Target, a DNA packaging protein: MSLEEIKLWLRIDYSFEDDLIEGLIQSAKSELLLSGVPDYDKDDLEYPLFCTAIKYIIARDYESRGYSNDQSRSKVFNEKGLQKMILKLKKW

Starting binder, a nanobody (VHH): QVQLQESGGGLVQPGGSLRLSCAASGFDIILYTMNWVRQAPGEGREWVSSISLLGNETYYADSVKGRFTIARDNVKNTLYLLMDSLKSDDTAVYYCARSLGPPTSNIDEMKSWGQGTQVTVSS

This is the structural model for those sequences.
């Protein structure tokens, strides 16, 4: 996973928000860890889904930062998709 | 398999310069804080420097501030330590390591280590 992939996922092509993106990466990893998802490495079968979950959380939190009137839509869609990914990624 | 491979160490005169590299494989360094730690002969490990995921924050031990520069290239998956104005006290094996969370000088937070590269500053 690269910074360019994350920016593509967010649909941005500029650099002035790189400090924000760094914080969002750290926050996404922390949320997954607290949810029982371990760190996966490139040799792990779960790695593609793990990277997708990170990007999903980054996008959710990036979108919610600038909201005025659309917060309710974000909250509804993010919860179900993320929970399904977490269930697949957790160590039991 | 997570691997960290340090290189660029060697013998150098006091006042000289070296650039250390740490090539990472098996993981993307953009997901981790990266660290340099050194161990002088007969001593414990000493934290040297840490760099945040995108390089926005860099931290240095007081003993190396102004002389060493940590850098990362997330495209090449490589960590660097640029060492200037080297002193005999800098003689050590230098290790790179990854850690979770924000930059920290706490070596116990570092979970994967390289094999180290020897730096020797001859008097």
């Amino acid at each position: 996973m690269s910074l360019e992939e994350i920016k593509l996922w967010l649909r941005i092509d500029y650099s002035f928000e790189d400090d924000l993106i760094e914080g969002l990466i750290q926050s996404a990893k922390s949320e997954l860890l607290l949810s029982g998802v371990p760190d996966y490495d490139k040799d792990d079968l779960e790695y593609p889904l793990f990277c997708t979950a990170i990007k999903y959380i980054i996008a959710r939190d990036y979108e919610s930062r600038g909201y005025s009137n659309d917060q309710s839509r974000s909250k509804v869609f993010n919860e179900k998709g993320l929970q399904k990914m977490i269930l697949k990624l957790k160590k039991w | 398999q997570v691997q960290l491979q340090e290189s660029g160490g060697g013998l150098v005169q006091p006042g000289g310069s070296l650039r250390l590299s740490c090539a990472a494989s098996g993981f993307d360094i953009i997901l981790y804080t990266m660290n340099w730690v050194r161990q002088a002969p007969g001593e414990g490990r000493e934290w040297v420097s840490s760099i945040s995921l995108l390089g926005n924050e860099t931290y240095y031990a007081d003993s190396v501030k102004g002389r060493f520069t940590i850098a990362r290239d997330n495209v090449k998956n490589t960590l660097y330590l640029l060492m200037d104005s080297l002193k005999s006290d800098d003689t050590a094996v230098y290790y790179c390591a990854r850690s979770l969370g924000p930059p920290t000088s706490n070596i116990d937070e570092m979970k994967s280590w390289g094999q180290g590269t020897q730096v020797t500053v001859s008097s």

The site spans the target's N-terminus, a helix carrying acidic D18, D19 and E22 followed by I25, Q26 and K29, and a charged loop from D39 to D43. The nanobody meets it mainly through its three binding loops, CDR1 to CDR3. Numbering is sequential along each chain.

Every structure and outcome here is a prediction, and none rests on a binding measurement. Each trial makes replacements in the parent, the best design so far, and they carry forward only if the variant outranks it.

## Trial 1: Position 55

Problem: G55 in CDR2 only grazes the target's E22. What happens with G to L at position 55?

Solution: Predicted affinity decreases, and the variant has no reliable placement on the target. The loop may need glycine's flexibility or lack room for a side chain.

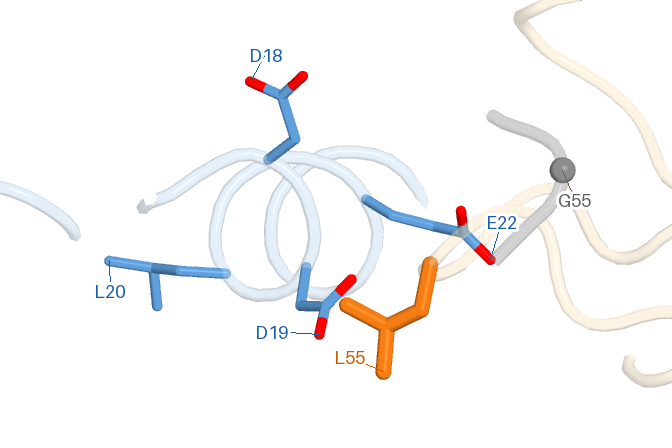
G to L at position 55, overlaid on the parent's pose, with the old residue gray, the new one orange and target D18, D19, L20 and E22 blue. Each close-up shows one of several predicted models, with close polar atoms joined by dashes; a bond that most other predictions lack is treated as absent in the text.

## Trial 2: Position 56

Problem: N56 in CDR2 rests against the target's D19 and E22, hydrogen bonding to both. How does N to T at position 56 fare?

Solution: It comes out ahead in the prediction and becomes the parent. T56 touches both residues but hydrogen bonds only to E22. The binder's E57 also no longer sits close to that acid, so reduced charge repulsion may contribute.

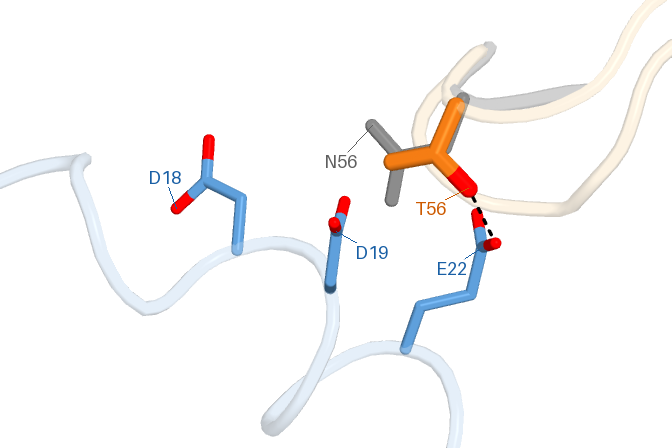
N to T at position 56, beside target D18, D19 and E22.

## Trial 3: Position 28

Problem: D28 in CDR1 touches the target's M1, hydrogen bonds to its backbone and to Y47, and forms a salt bridge with K42. What does D to I at position 28 do?

Solution: It is predicted to weaken binding greatly, and the pose becomes uncertain. Isoleucine's nonpolar side chain can supply neither the hydrogen bonds nor the salt bridge, which likely explains the loss.

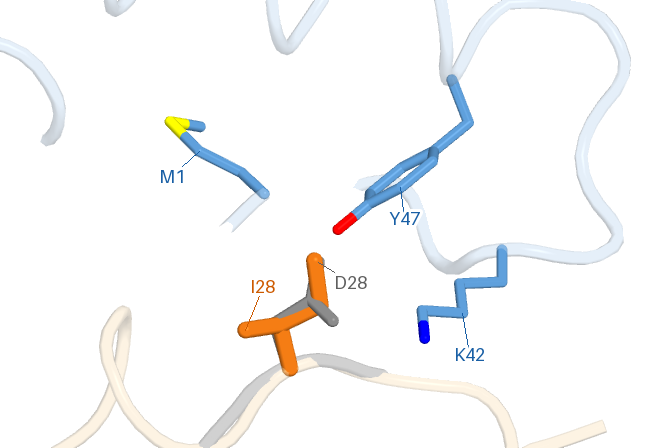
D to I at position 28, overlaid on the parent's pose near target M1, K42 and Y47.

## Trial 4: Position 31

Problem: L31 in CDR1 nestles among the target's M1, K29 and I54, with a backbone hydrogen bond to K29. What follows from L to I at position 31?

Solution: The variant falls far behind in the prediction, without a dependable pose. Isoleucine is the same size as leucine but branches nearer the backbone, so shape probably matters here.

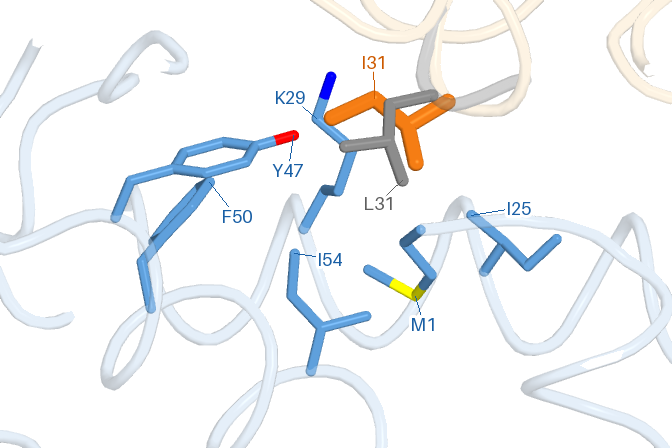
L to I at position 31, overlaid on the parent's pose near target M1, K29 and I54.

## Trial 5: Position 53

Problem: L53 in CDR2 lies along the target's E22, I25 and Q26, and its backbone hydrogen bonds to E22. How does L to I at position 53 compare?

Solution: Predicted affinity drops sharply, and the new contacts are uncertain. Moving the branch point may spoil the side chain's fit against the helix.

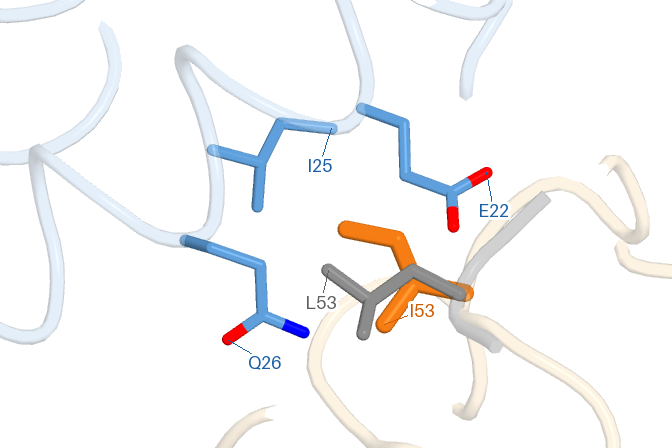
L to I at position 53, beside target E22, I25 and Q26.

## Trial 6: Positions 31 and 56

Problem: The binder's L31 contacts target M1, K29 and I54, while its T56 meets target D19 and E22. What about L to F at position 31 with T to S at position 56?

Solution: Together they are predicted to weaken binding substantially, and no trustworthy pose emerges. Phenylalanine may be too bulky, and serine lacks threonine's methyl group, but their effects cannot be separated.

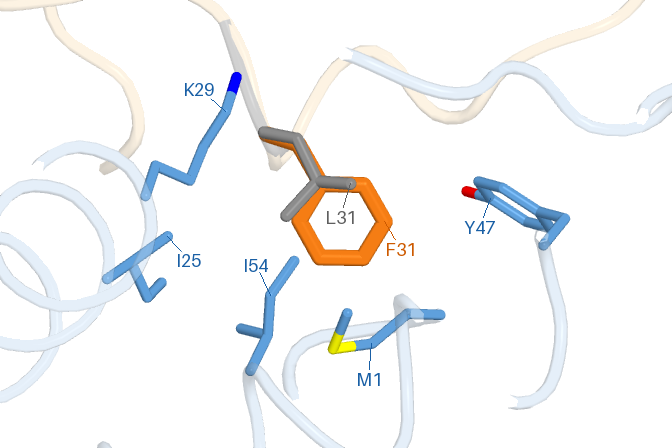
L to F at position 31, overlaid on the parent's pose near target M1, K29 and I54.

## Trial 7: Positions 53 and 56

Problem: In CDR2, L53 touches target E22, I25 and Q26, and T56 touches target D19 and E22. What comes of L to F at position 53 with T to N at position 56?

Solution: The pair lands far behind in the prediction, with its placement unresolved. Asparagine already ranks below threonine at 56, and a rigid ring at 53 may also crowd the helix.

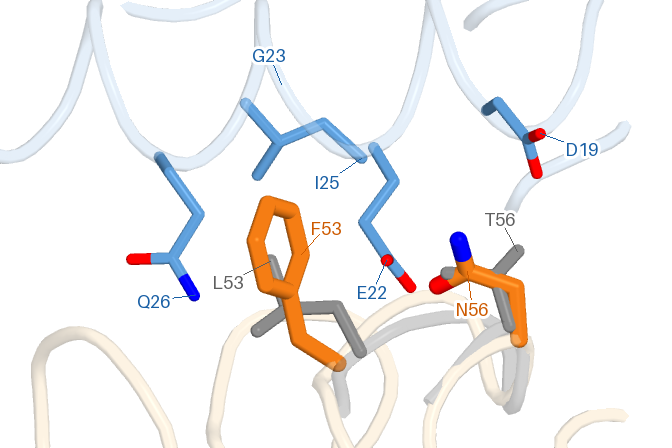
L to F at position 53 and T to N at position 56, overlaid on the parent's pose near target D19, E22, I25 and Q26.

## Trial 8: Position 28

Problem: The binder's D28 links the target's M1 backbone, K42 and Y47. What is the effect of D to E at position 28?

Solution: Predicted affinity decreases steeply, and the model cannot place the binder reliably. Glutamate keeps the charge but is one carbon longer. Taken with the isoleucine result, this suggests that the site needs both charge and a particular reach.

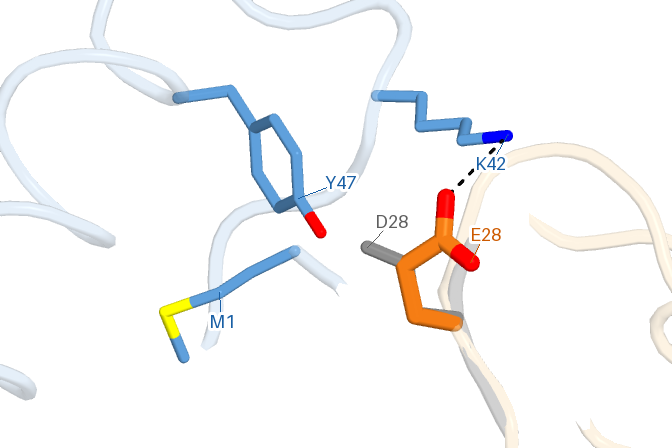
D to E at position 28, beside target M1, K42 and Y47.

## Trial 9: Position 54

Problem: L54 in CDR2 sits against the target's L3, D18, I21 and E22, with a backbone hydrogen bond to E22. How does L to R at position 54 fare?

Solution: It comes out far behind in the prediction and yields no dependable pose. Despite the acids nearby, arginine probably suits the nonpolar surface of target L3 and I21 poorly.

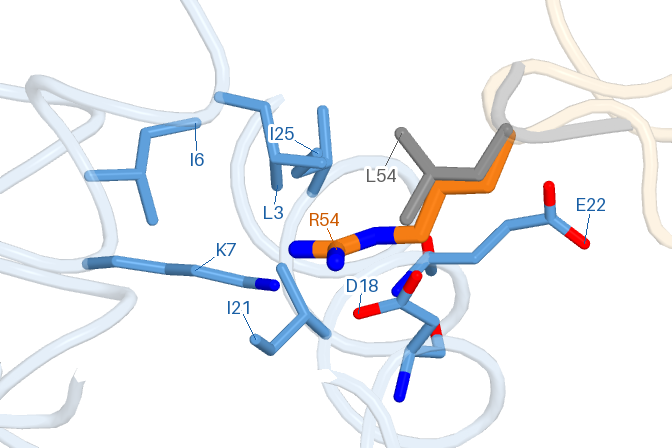
L to R at position 54, overlaid on the parent's pose near target L3, D18, I21 and E22.

## Trial 10: Position 100

Problem: L100 in CDR3 just brushes the target's K29 and D39. What does L to F at position 100 do?

Solution: Predicted affinity increases, making this variant the parent. F100 settles against target K29, L33 and D39, and its backbone hydrogen bonds to target Q26 and K29. The ring likely fills space that leucine leaves open, helping to seat the loop.

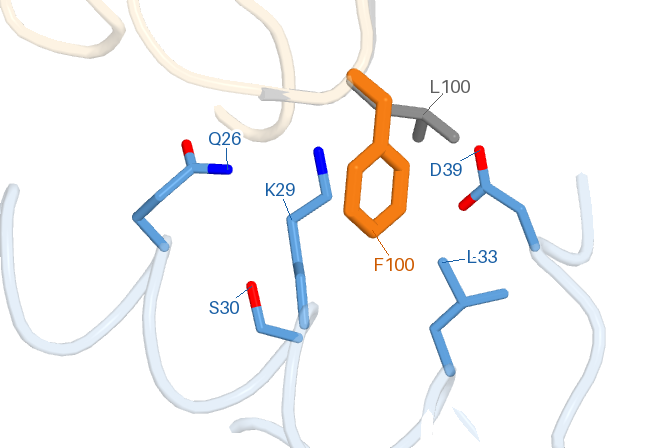
L to F at position 100, beside target Q26, K29, L33 and D39.

## Trial 11: Position 56

Problem: The binder's T56 now touches target D18, D19 and E22, hydrogen bonding to E22. What happens with T to N at position 56 in this parent?

Solution: The replacement is predicted to weaken binding greatly. N56 adds a hydrogen bond to target D19 but loses the D18 contact, and the binder's F100 loses its backbone bond to target K29. Threonine's fit seems to matter more than an extra hydrogen bond, perhaps influencing how CDR3 sits.

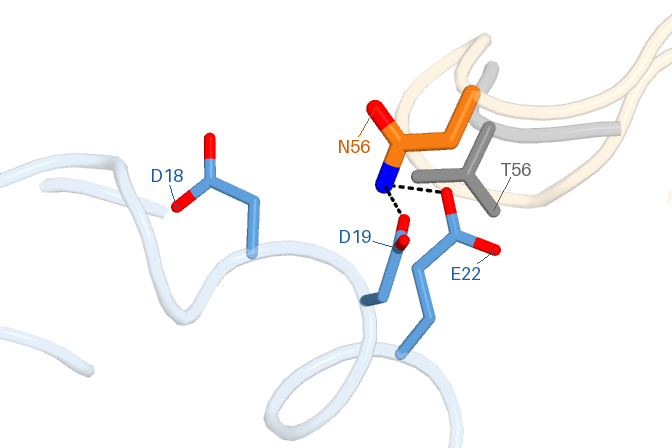
T to N at position 56, beside target D18, D19 and E22.

## Trial 12: Position 32

Problem: Y32 in CDR1 leans on the target's D39 and hydrogen bonds to it. How does Y to F at position 32 compare?

Solution: Predicted affinity decreases sharply, leaving the pose in doubt. Only the hydroxyl group is removed, which points to its bond with target D39 as an important anchor.

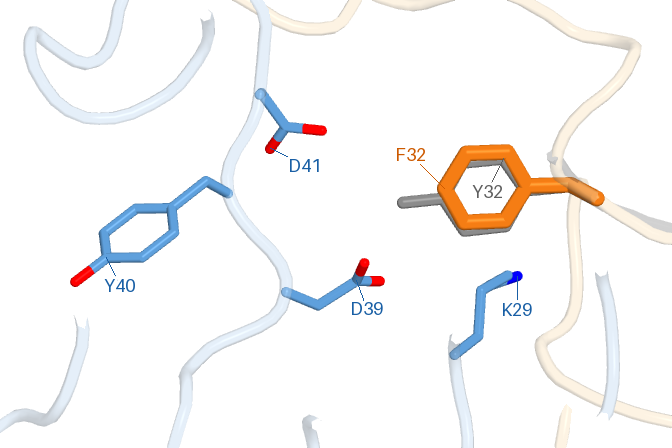
Y to F at position 32, overlaid on the parent's pose near target K29, D39, Y40 and D41.

## Trial 13: Position 56

Problem: The binder's T56 contacts the target's acidic cluster of D18, D19 and E22. What follows from T to G at position 56?

Solution: The variant falls far behind in the prediction. G56 only skims target E22, the binder shifts, and its F100 loses the backbone bond to target Q26. Threonine's side chain probably helps hold the nanobody's orientation.

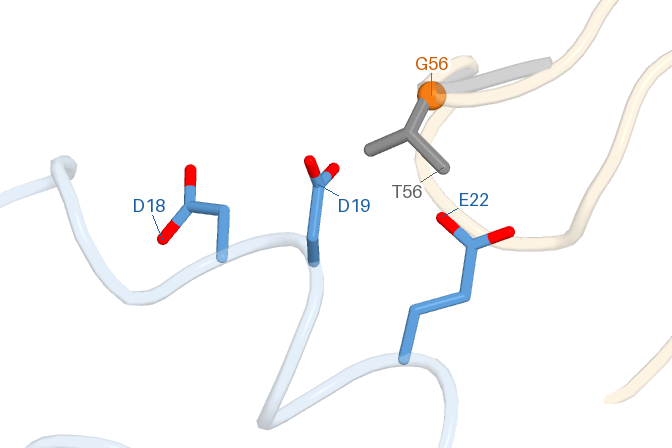
T to G at position 56, beside target D18, D19 and E22.

## Trial 14: Positions 52 and 56

Problem: S52 and T56 in CDR2 both hydrogen bond to the target's E22. What about S to K at position 52 with T to Y at position 56?

Solution: A large decrease in predicted affinity follows, with no reliable pose. Two larger side chains may overcrowd this spot despite lysine's complementary charge, though either replacement could be responsible.

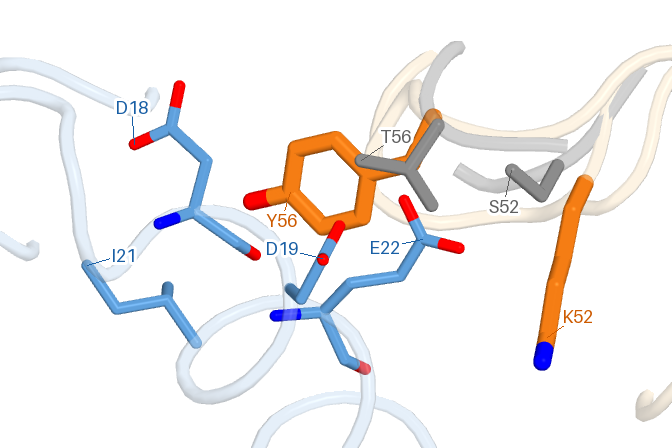
S to K at position 52 and T to Y at position 56, overlaid on the parent's pose near target D18, D19, I21 and E22.

## Trial 15: Positions 32 and 98

Problem: The binder's Y32 hydrogen bonds to target D39, and R98 in CDR3 forms a salt bridge with target D41. What comes of Y to K at position 32 with R to V at position 98?

Solution: The pair is predicted to weaken binding greatly, and its contacts are unresolved. Valine cannot form the salt bridge and lysine may be a poor substitute for tyrosine's ring, but the share of each is unknown.

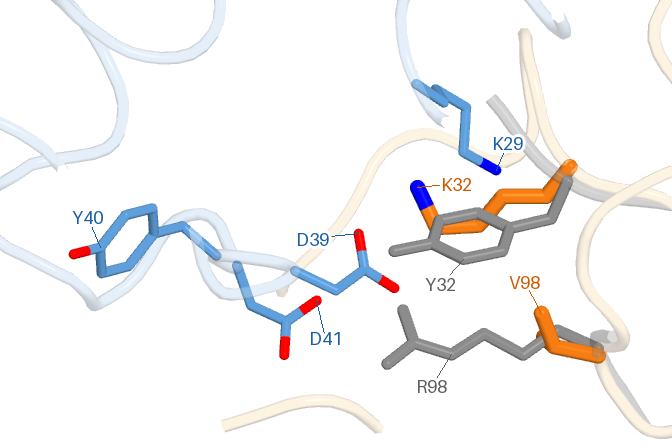
Y to K at position 32 and R to V at position 98, overlaid on the parent's pose near target D39 and D41.

## Trial 16: Positions 30 and 57

Problem: I30 in CDR1 touches the target's S2 and L3, while E57 in CDR2 has no consistent contact. How does I to F at position 30 with E to S at position 57 fare?

Solution: The pair is predicted to strengthen binding, and both replacements enter the parent. F30 reaches target M1, I6 and I25 as well as S2 and L3, while S57 finds no regular partner. The binder's P102 gains contact with target Q26, and its L31 loses packing against target K29. Broader nonpolar contact may help, as may removing a negative charge near an acidic surface, but neither replacement is tested alone.

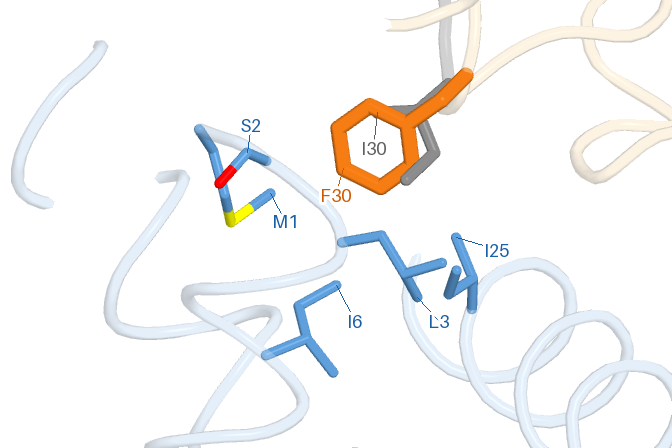
I to F at position 30, beside target M1, S2, L3, I6 and I25.

## Trial 17: Positions 30 and 100

Problem: The binder's F30 covers target M1, S2, L3, I6 and I25, and its F100 lies against target K29, L33 and D39. What happens with F to L at both positions 30 and 100?

Solution: The variant comes out behind in the prediction. L30 reaches only target S2 and L3, and L100 makes glancing contacts without the backbone hydrogen bonds. The binder's D28 and L31 regain packing against target M1 and K29 respectively, while its P102 loses target Q26. Leucine probably underfills both sites, although only position 100 has been tested separately.

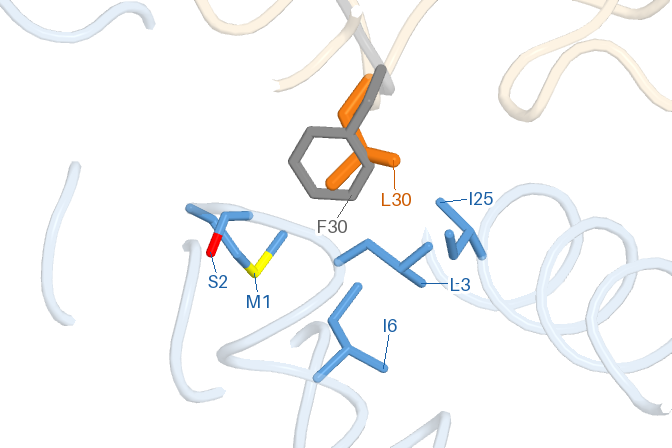
F to L at position 30, beside target M1, S2, L3, I6 and I25.

## What this target wants

The best design comes from trial 16 and is far ahead of the start in the prediction. It carries I to F at position 30, N to T at position 56, E to S at position 57 and L to F at position 100.

Final sequence: QVQLQESGGGLVQPGGSLRLSCAASGFDIFLYTMNWVRQAPGEGREWVSSISLLGTSTYYADSVKGRFTIARDNVKNTLYLLMDSLKSDDTAVYYCARSFGPPTSNIDEMKSWGQGTQVTVSS

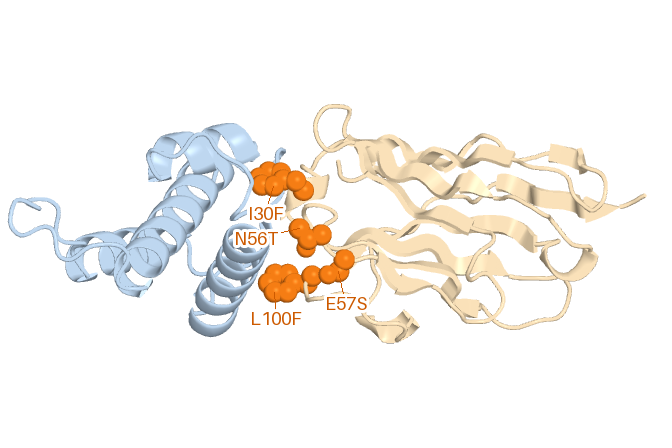
The final complex, with the target pale blue, the binder pale orange and side chains that differ from the start as orange spheres.

The predictions favor precisely placed polar groups on the binder: a short acid at 28 for target M1, K42 and Y47, tyrosine at 32 for target D39, and threonine at 56 against the acidic helix. The binder's S52 and R98 pair with target E22 and D41 respectively, though neither is varied alone.

For nonpolar contact, they favor leucine at binder positions 31, 53 and 54, and phenylalanine at 100 against target K29, L33 and D39. Phenylalanine at 30, by the target's N-terminus, is favored in combination with serine at 57.

They argue against isoleucine at 31 or 53, arginine at 54, leucine in place of glycine at 55, and asparagine or glycine at 56. Even lengthening the acid at 28 or removing the hydroxyl at 32 carries a large predicted cost, so a chemically similar residue is no safe substitute where the fit is already close.